Designing a minibinder against a nuclear transport factor 2 family protein

The surface covered by the binder consists of a helix, a neighbouring stretch of sheet and the adjoining loops of a nuclear transport factor 2 family protein from an unclassified Sphingobium. The binder, a helical protein of 70 residues, lays its first two helices across this surface. All structures and effects on binding described here come from computation, not experiment.

Target sequence: MGRIAETVAPMTDSVLGPRSAADTAADIARSRQQIAELTLAYCRGVDRADEALLKSIFHDDSIVVSGAFDGNGHQFAVEICAIVRAVFDQTLHSIDHQWIEVTGDTAMGETYVVAVSTMTDLDRGKSEMLTGGRYLDRFTRRDGVWKFAARTFVSEWSRVDGTSCTDDAPSAMQGLGDHPAARWH

Starting binder sequence: SQEERVRVFRRVMERKLRAALQERKDAGDPDGIEEVKTTFRNAANFFAPIFDGDEADEFREEIREIIDDA

Predicted starting complex, target first:
């Protein structure tokens, strides 16, 4: 110990050791992957109106701010699923680039998104609403499980286009059947 | 632009609301009517920010009037 105190950097090197530092790096990498998967599961949850999936990725005390909604994440899951079923024929949330920073059992995220929502204007044909913006996220790990602690959507632009959309597209509200991703249930 | 977006989206929302209410009335489903009312109140609030200023209020009021008449 005397030699370590005289020749070694701060106590952190002794505590962490090479194997401990490698374990920390691996945990951060797994955490980033798990957090990225949460953001993809959100898109699937909304696009499928899958309330159970949405509730499963948000902590029970989580907060969502999106549009005029500002409240509990599980309440948001109920409301957004009902809304998308009622208003749109189909939605597609397309995630673009992300920035995820992990610090221990907390993380921050910024996810760029474009959402395409199709609606039928009765006998006048189909319209598409495009919304572009960012999700600003906070995540926490509790009992080894990462979930959303907070999600804020910042709308940056939107447009509605007429008469252009996919014809007769299957409802995105259907389940996945035998698809390998079905194990996300 | 903004006016076109408002007109198209408002028209679609009002028509879907009226159709959903009528479907529930035809089925004799009063709980379903209340569910439709709740859903479209929430939808109006959720989407109002795509309209700025007075147009957001006008959109909410139009949806509310249809709900109240049902």
């Amino acid at each position: 110990m005397g030699r370590i105190a005289e020749t070694v950097a701060p106590m952190t090197d002794s505590v962490l050791g090479p194997r401990s530092a490698a374990d920390t790096a691996a945990d951060i990498a797994r955490s980033r992957q798990q957090i990225a998967e949460l953001t993809l599961a959100y898109c699937r949850g909304v696009d499928r109106a899958d309330e159970a999936l949405l509730k499963s990725i948000f902590h029970d005390d989580s907060i969502v701010v999106s549009g005029a909604f500002d409240g509990n994440g599980h309440q948001f899951a109920v409301e957004i699923c009902a809304i998308v079923r009622a208003v749109f024929d189909q939605t597609l949330h397309s995630i673009d680039h992300q920035w995820i920073e992990v610090t221990g059992d907390t993380a921050m995220g910024e996810t760029y998104v474009v959402a395409v929502s199709t609606m039928t204007d009765l006998d006048r044909g189909k319209s598409e609403m495009l919304t572009g913006g960012r999700y600003l996220d906070r995540f926490t790990r509790r009992d080894g499980v990462w979930k959303f602690a907070a999600r804020t959507f910042v709308s940056e632009w939107s447009r509605v286009d007429g008469t252009s959309c996919t014809d007769d597209a299957p409802s995105a509200m259907q389940g996945l059947g035998d698809h390998p991703a079905a194990r996300w249930h | 632009s903004q006016e076109e977006r408002v007109r198209v989206f408002r028209r679609v929302m009002e028509r879907k609301l009226r159709a959903a209410l009528q479907e529930r009335k035809d089925a004799g489903d009063p709980d379903g009517i209340e569910e439709v009312k709740t859903t479209f109140r929430n939808a109006a609030n959720f989407f109002a920010p795509i309209f700025d200023g007075d147009e957001a209020d006008e959109f909410r009021e139009e949806i509310r009037e249809i709900i109240d008449d049902a």

The target's helix presents Ile83 and Val87, with Phe88 just beyond, and its strands present Met119, Met129 and Val160. Below, residues numbered 66 or higher belong to the target, and lower numbers to the binder. Each mutant is made from, and compared with, the best design so far.

We begin with Phe9Tyr+Arg15Val+Asn42His. In the starting binder, Phe9 rests on the target's Phe88, Met119 and Met129, Arg15 forms a salt bridge with Asp121, and Asn42 touches Ile83. The mutant is predicted to destabilize the complex. Tyr9 loses Phe88 and Val15 cannot make the salt bridge, losses that probably outweigh a new hydrogen bond from His42 to Glu79.

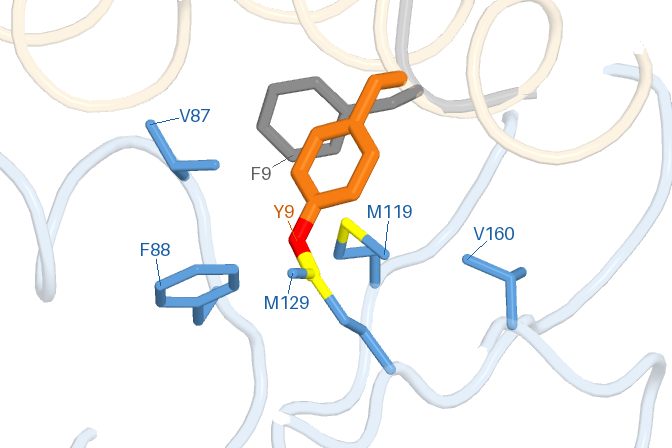
Phe9Tyr near the target's Phe88, Met119 and Met129, with the old side chain in gray, the new one in orange and target residues in blue. Each close-up shows one of several predicted models, with close polar atoms joined by dashes; the text goes by what most predictions agree on, which may be fewer bonds.

Lys16Ser+Phe40Met+Asn42Gly alters residues facing the target's helix. Lys16 lies against Val87 and pairs with Asp89, while Phe40 touches Ala86 and Asn42 touches Ile83. A large destabilization is predicted. No reliable bound arrangement emerges, so there are no new contacts to interpret and no single substitution to blame.

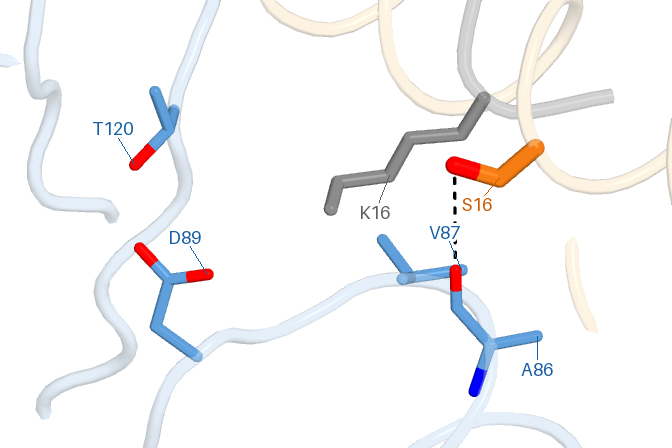
Lys16Ser with the target's Ala86, Val87 and Asp89.

In Arg5His+Phe9Asn+Phe46Val, both phenylalanines start in hydrophobic surroundings, Phe9 by the methionines and Phe46 against Ser66, Phe76, Ile80 and Ile83. Arg5 hydrogen-bonds to the backbone of Ser158. This combination is predicted to destabilize the complex. His5 loses that bond, Asn9 gains one to Ser127 but leaves Phe88 and Met129, and Val46 only grazes the target. Less buried nonpolar surface is a likely cause.

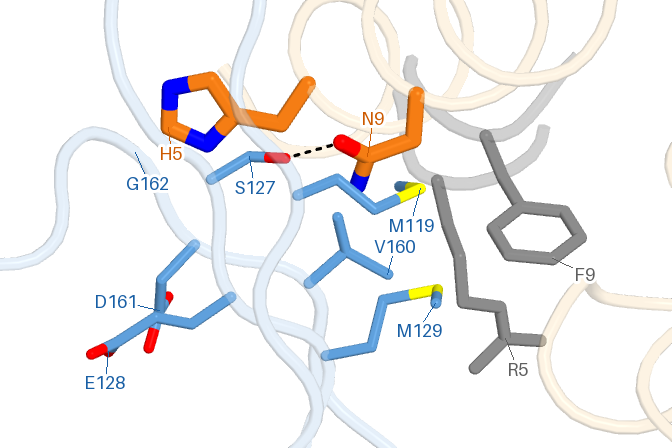
Phe9Asn and Arg5His near the target's Met119, Ser127, Met129 and Val160.

Next is Val12Ala+Lys16Glu+Phe47Tyr. Val12 sits on Met119 and Asp121, Lys16 pairs with Asp89, and Phe47 contacts Ile83, Val87, Phe88 and Met129. The complex is predicted to be strongly destabilized. Ala12 retains only Met119, Tyr47 gives up Ile83 and Val87, and the salt bridge at 16 disappears. Placing an acid near the target's Asp89 plausibly adds repulsion to the poorer packing.

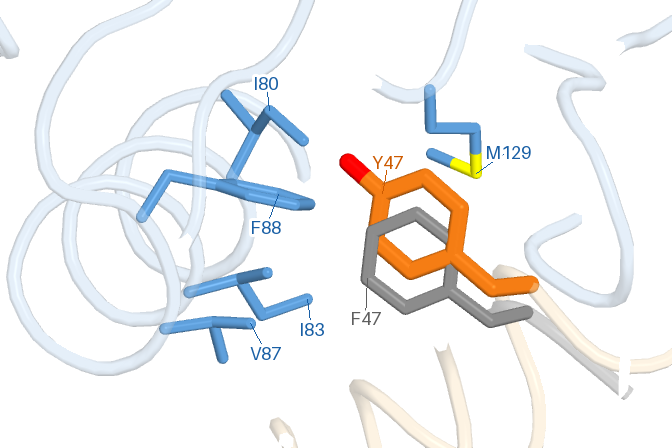
Phe47Tyr among the target's Ile83, Val87, Phe88 and Met129.

Phe47Glu changes only the ring that spans the target's helix and Met129. It is predicted to destabilize the complex. Glu47 finds no lasting contact, presumably because a carboxylate is costly to strip of water and has no partner in this hydrophobic patch.

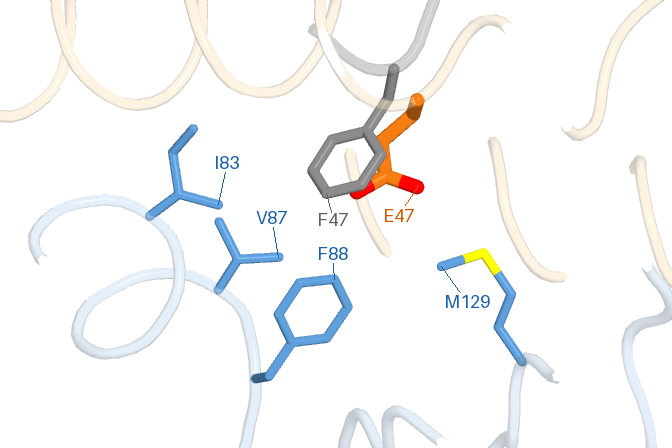
Phe47Glu with the target's Ile83, Val87, Phe88 and Met129.

Phe9Ile+Arg15Lys+Phe40Ile keeps each side chain's general character while changing its shape. The original residues contact Phe88 and the methionines, Asp121, and Ala86, respectively. The prediction is a large destabilization. Ile9 shifts from Phe88 and Met129 toward Ser127 and Val160, Lys15 scarcely reaches Asp121, and Ile40 falls out of contact. Matching chemistry seems insufficient when reach is lost.

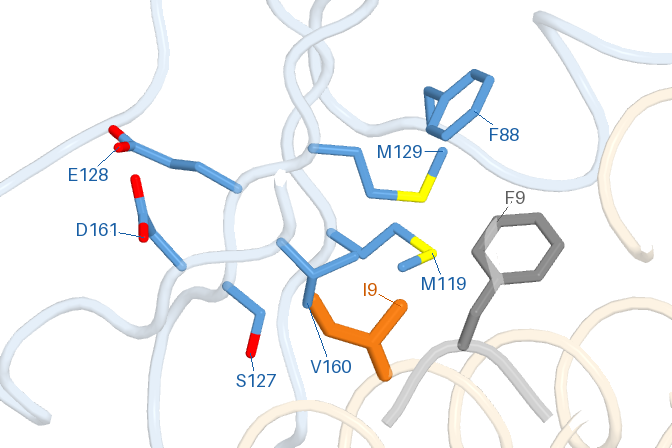
Phe9Ile near the target's Phe88, Met119, Ser127, Met129 and Val160.

Consider Arg5Leu+Lys16Gly+Arg60Glu. Arg5 bonds to the Ser158 backbone, Lys16 engages Val87 and Asp89, and Arg60, on the binder's third helix, has no steady partner on the target. Together the substitutions are predicted to destabilize the complex. Leu5 packs against Met129 and Ser158 through Val160, but Gly16 and Glu60 make no lasting contact, and the bridge from Arg15 to Asp121 also goes. The lost polar interactions may cost more than the new packing returns.

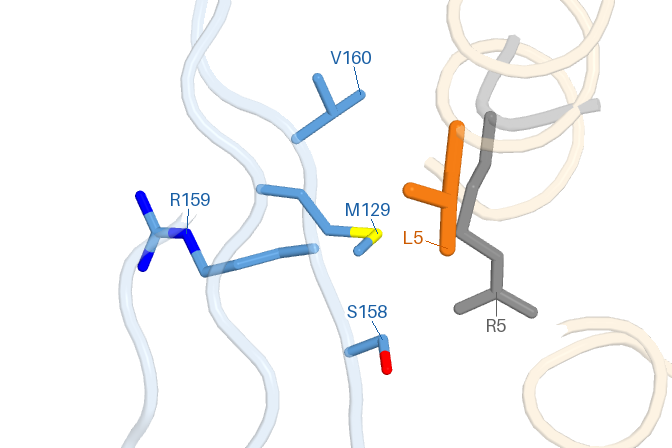
Arg5Leu beside the target's Met129, Ser158, Arg159 and Val160.

Asn45Gly removes a side chain in the binder's second helix that only brushes the target's Ala68. This substitution is predicted to stabilize the complex, giving a new best design so far. Gly45 makes a backbone-to-backbone hydrogen bond with Ala68, although Phe9 slips off Phe88. Glycine usually weakens a helix, but here it probably lets the two main chains approach.

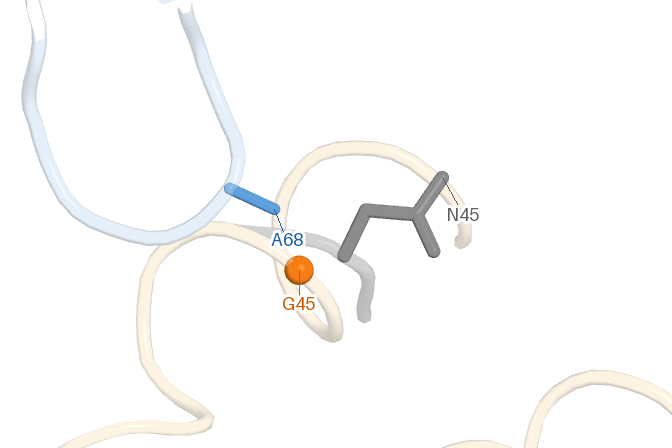
Asn45Gly beside the target's Ala68.

With Gly45 in place, Met13Phe replaces a flexible side chain resting on Val87. The complex is predicted to be destabilized. Phe13 keeps Val87 and adds Met119, so the contacts do not explain the result.

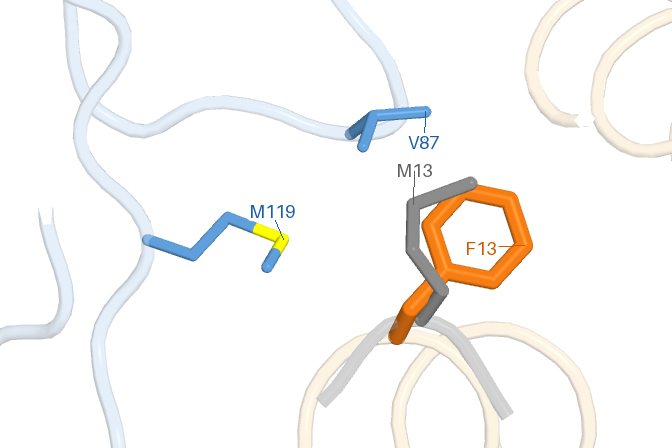
Met13Phe with the target's Val87 and Met119.

Phe46Asn puts a short amide where the ring meets Ser66, Phe76, Ile80 and Ile83. It is predicted to destabilize the complex greatly. Asn46 makes only glancing contacts, apparently surrendering the ring's packing without gaining a hydrogen bond.

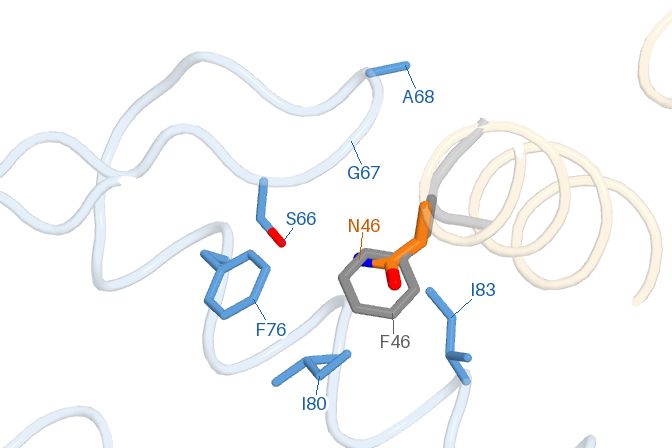
Phe46Asn near the target's Ser66, Phe76, Ile80 and Ile83.

Val12Ile+Ala20Gln+Phe46Gln changes that same ring, along with Val12, which touches Met119 and Asp121, and Ala20, which has no steady contact. The mutant is predicted to stabilize the complex and becomes the best design so far. Ile12 keeps the valine's partners, Gln20 hydrogen-bonds to the Ala86 backbone, and Gln46 hydrogen-bonds to Ser66 while touching Ile80. Glutamine is a methylene longer than asparagine, which may let it reach a polar partner, but the credit cannot be divided among these substitutions.

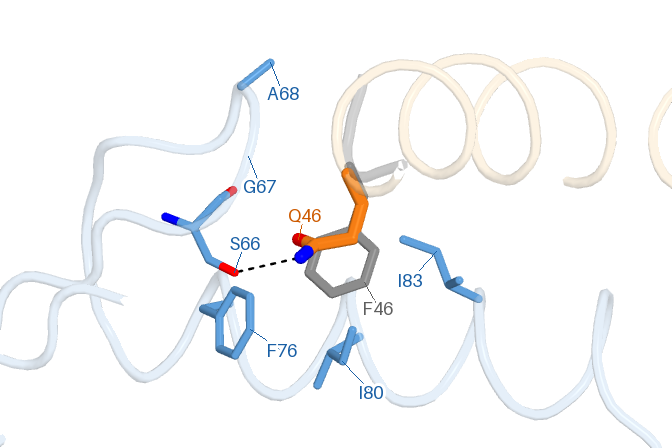
Phe46Gln near the target's Ser66, Phe76, Ile80 and Ile83.

Phe9Met is made on this new background, where Phe9 contacts Met119, Met129 and Val160. Predicted stability is essentially unchanged, and Phe9 is retained. Met9 touches the same residues, suggesting that a long, flexible nonpolar chain can stand in for the ring.

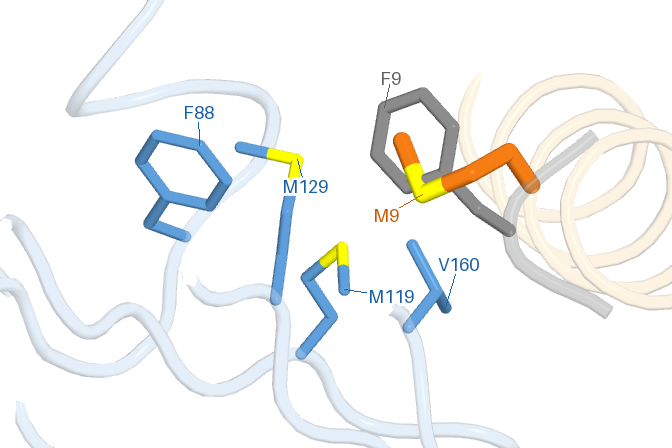
Phe9Met with the target's Phe88, Met119, Met129 and Val160.

Now take Arg15Lys+Phe47Ile+Ile50Phe. At this stage Arg15 pairs with Asp121 and Asp123, Phe47 contacts Ile83, Phe88 and Met129, and Ile50 touches Ser158. These changes are predicted to stabilize the complex and are carried forward. Lys15 keeps the salt bridges, so lysine can serve here despite its poor reach in an earlier mutant. Ile47 holds Phe88 and Met129, while Phe50 spreads over Thr131, Phe153, Ser155 and Ser158 and makes a backbone hydrogen bond to Ser158. Wider coverage of the sheet may help, though no mutant isolates it.

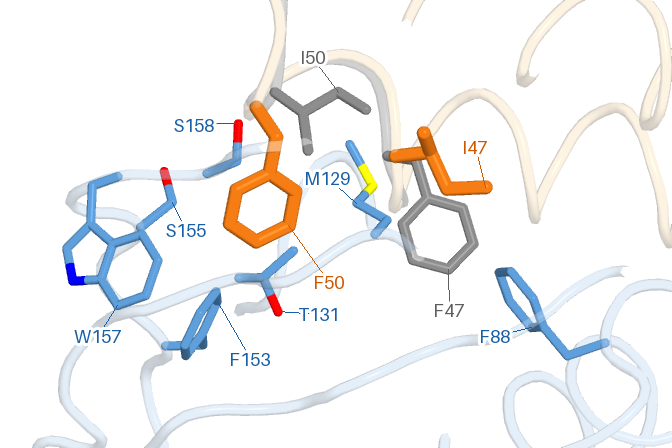
Ile50Phe and Phe47Ile near the target's Phe88, Met129, Thr131, Phe153 and Ser158.

Ala43Leu+Gln46Asn+Phe50Leu changes Ala43 against Ile83, Gln46 at Ser66, and Phe50 on the sheet. A strong destabilization of the complex is predicted. Leu43 adds Val87, but Asn46 loses the hydrogen bonds to Ser66, Leu50 leaves Phe153 and Ser155, and both Phe9 and Ile47 lose Phe88. As before, asparagine looks too short at 46, and the bulkier Leu43 may also hold the helices apart.

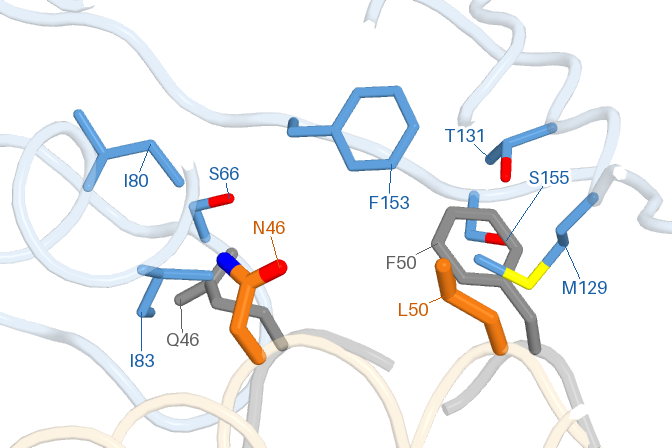
Phe50Leu and Gln46Asn near the target's Ser66, Ile83, Met129, Thr131 and Phe153.

In Gln2Arg+Ile47Val+Phe50Ile, the outgoing residues touch Arg159, Phe88 and Met129, and the sheet around Phe153, respectively. The predicted stability of the complex stays about the same, and the mutant is not kept. Arg2 loses contact, Val47 retains only Met129, and Ile50 moves to Met129 and Val160. The binder's Pro49 now touches Ser155 and makes a backbone hydrogen bond with Ser158, which may compensate. A ring at 50 therefore appears not to be essential.

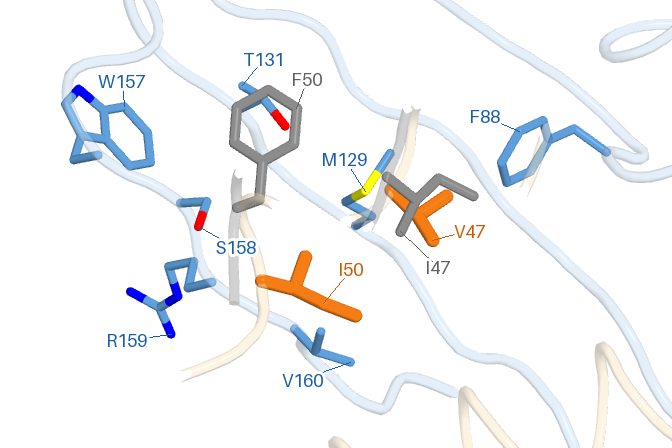
Phe50Ile and Ile47Val near the target's Phe88, Met129, Ser158 and Val160.

The best design overall carries Val12Ile+Arg15Lys+Ala20Gln+Asn45Gly+Phe46Gln+Phe47Ile+Ile50Phe. Its interface is modelled with confidence, and its complex is predicted to be much more stable than the starting one.

Final binder sequence: SQEERVRVFRRIMEKKLRAQLQERKDAGDPDGIEEVKTTFRNAAGQIAPFFDGDEADEFREEIREIIDDA

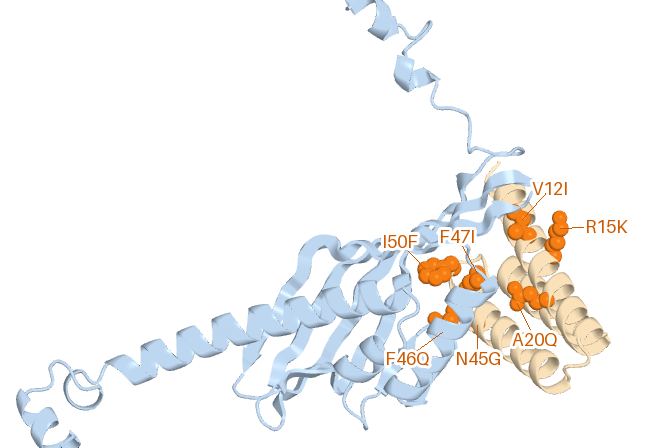
The final complex, with the target in pale blue, the binder in pale orange and side chains that differ from the start as orange spheres.

For this target, the predictions favor a hydrophobic centre with polar contacts around it. Binder positions 9, 12, 13, 47 and 50 cover the target's Val87, Phe88, methionines and adjacent sheet. They suit phenylalanine or methionine at 9, isoleucine or valine at 12, methionine at 13, and nonpolar side chains at 47 and 50, where isoleucine and phenylalanine are the chosen pair. At the rim, the predictions favor positive charges at 15 and 16 facing Asp121, Asp123 and Asp89, glutamine at 20 and 46 reaching Ala86 and Ser66, and glycine at 45 beside Ala68.

The clearest things to avoid, each predicted to destabilize the complex on its own, are glutamate at 47, asparagine at 46 and phenylalanine at 13. Replacing Lys16 or putting a polar group at 9 also looks unfavorable, though that evidence comes only from combined substitutions.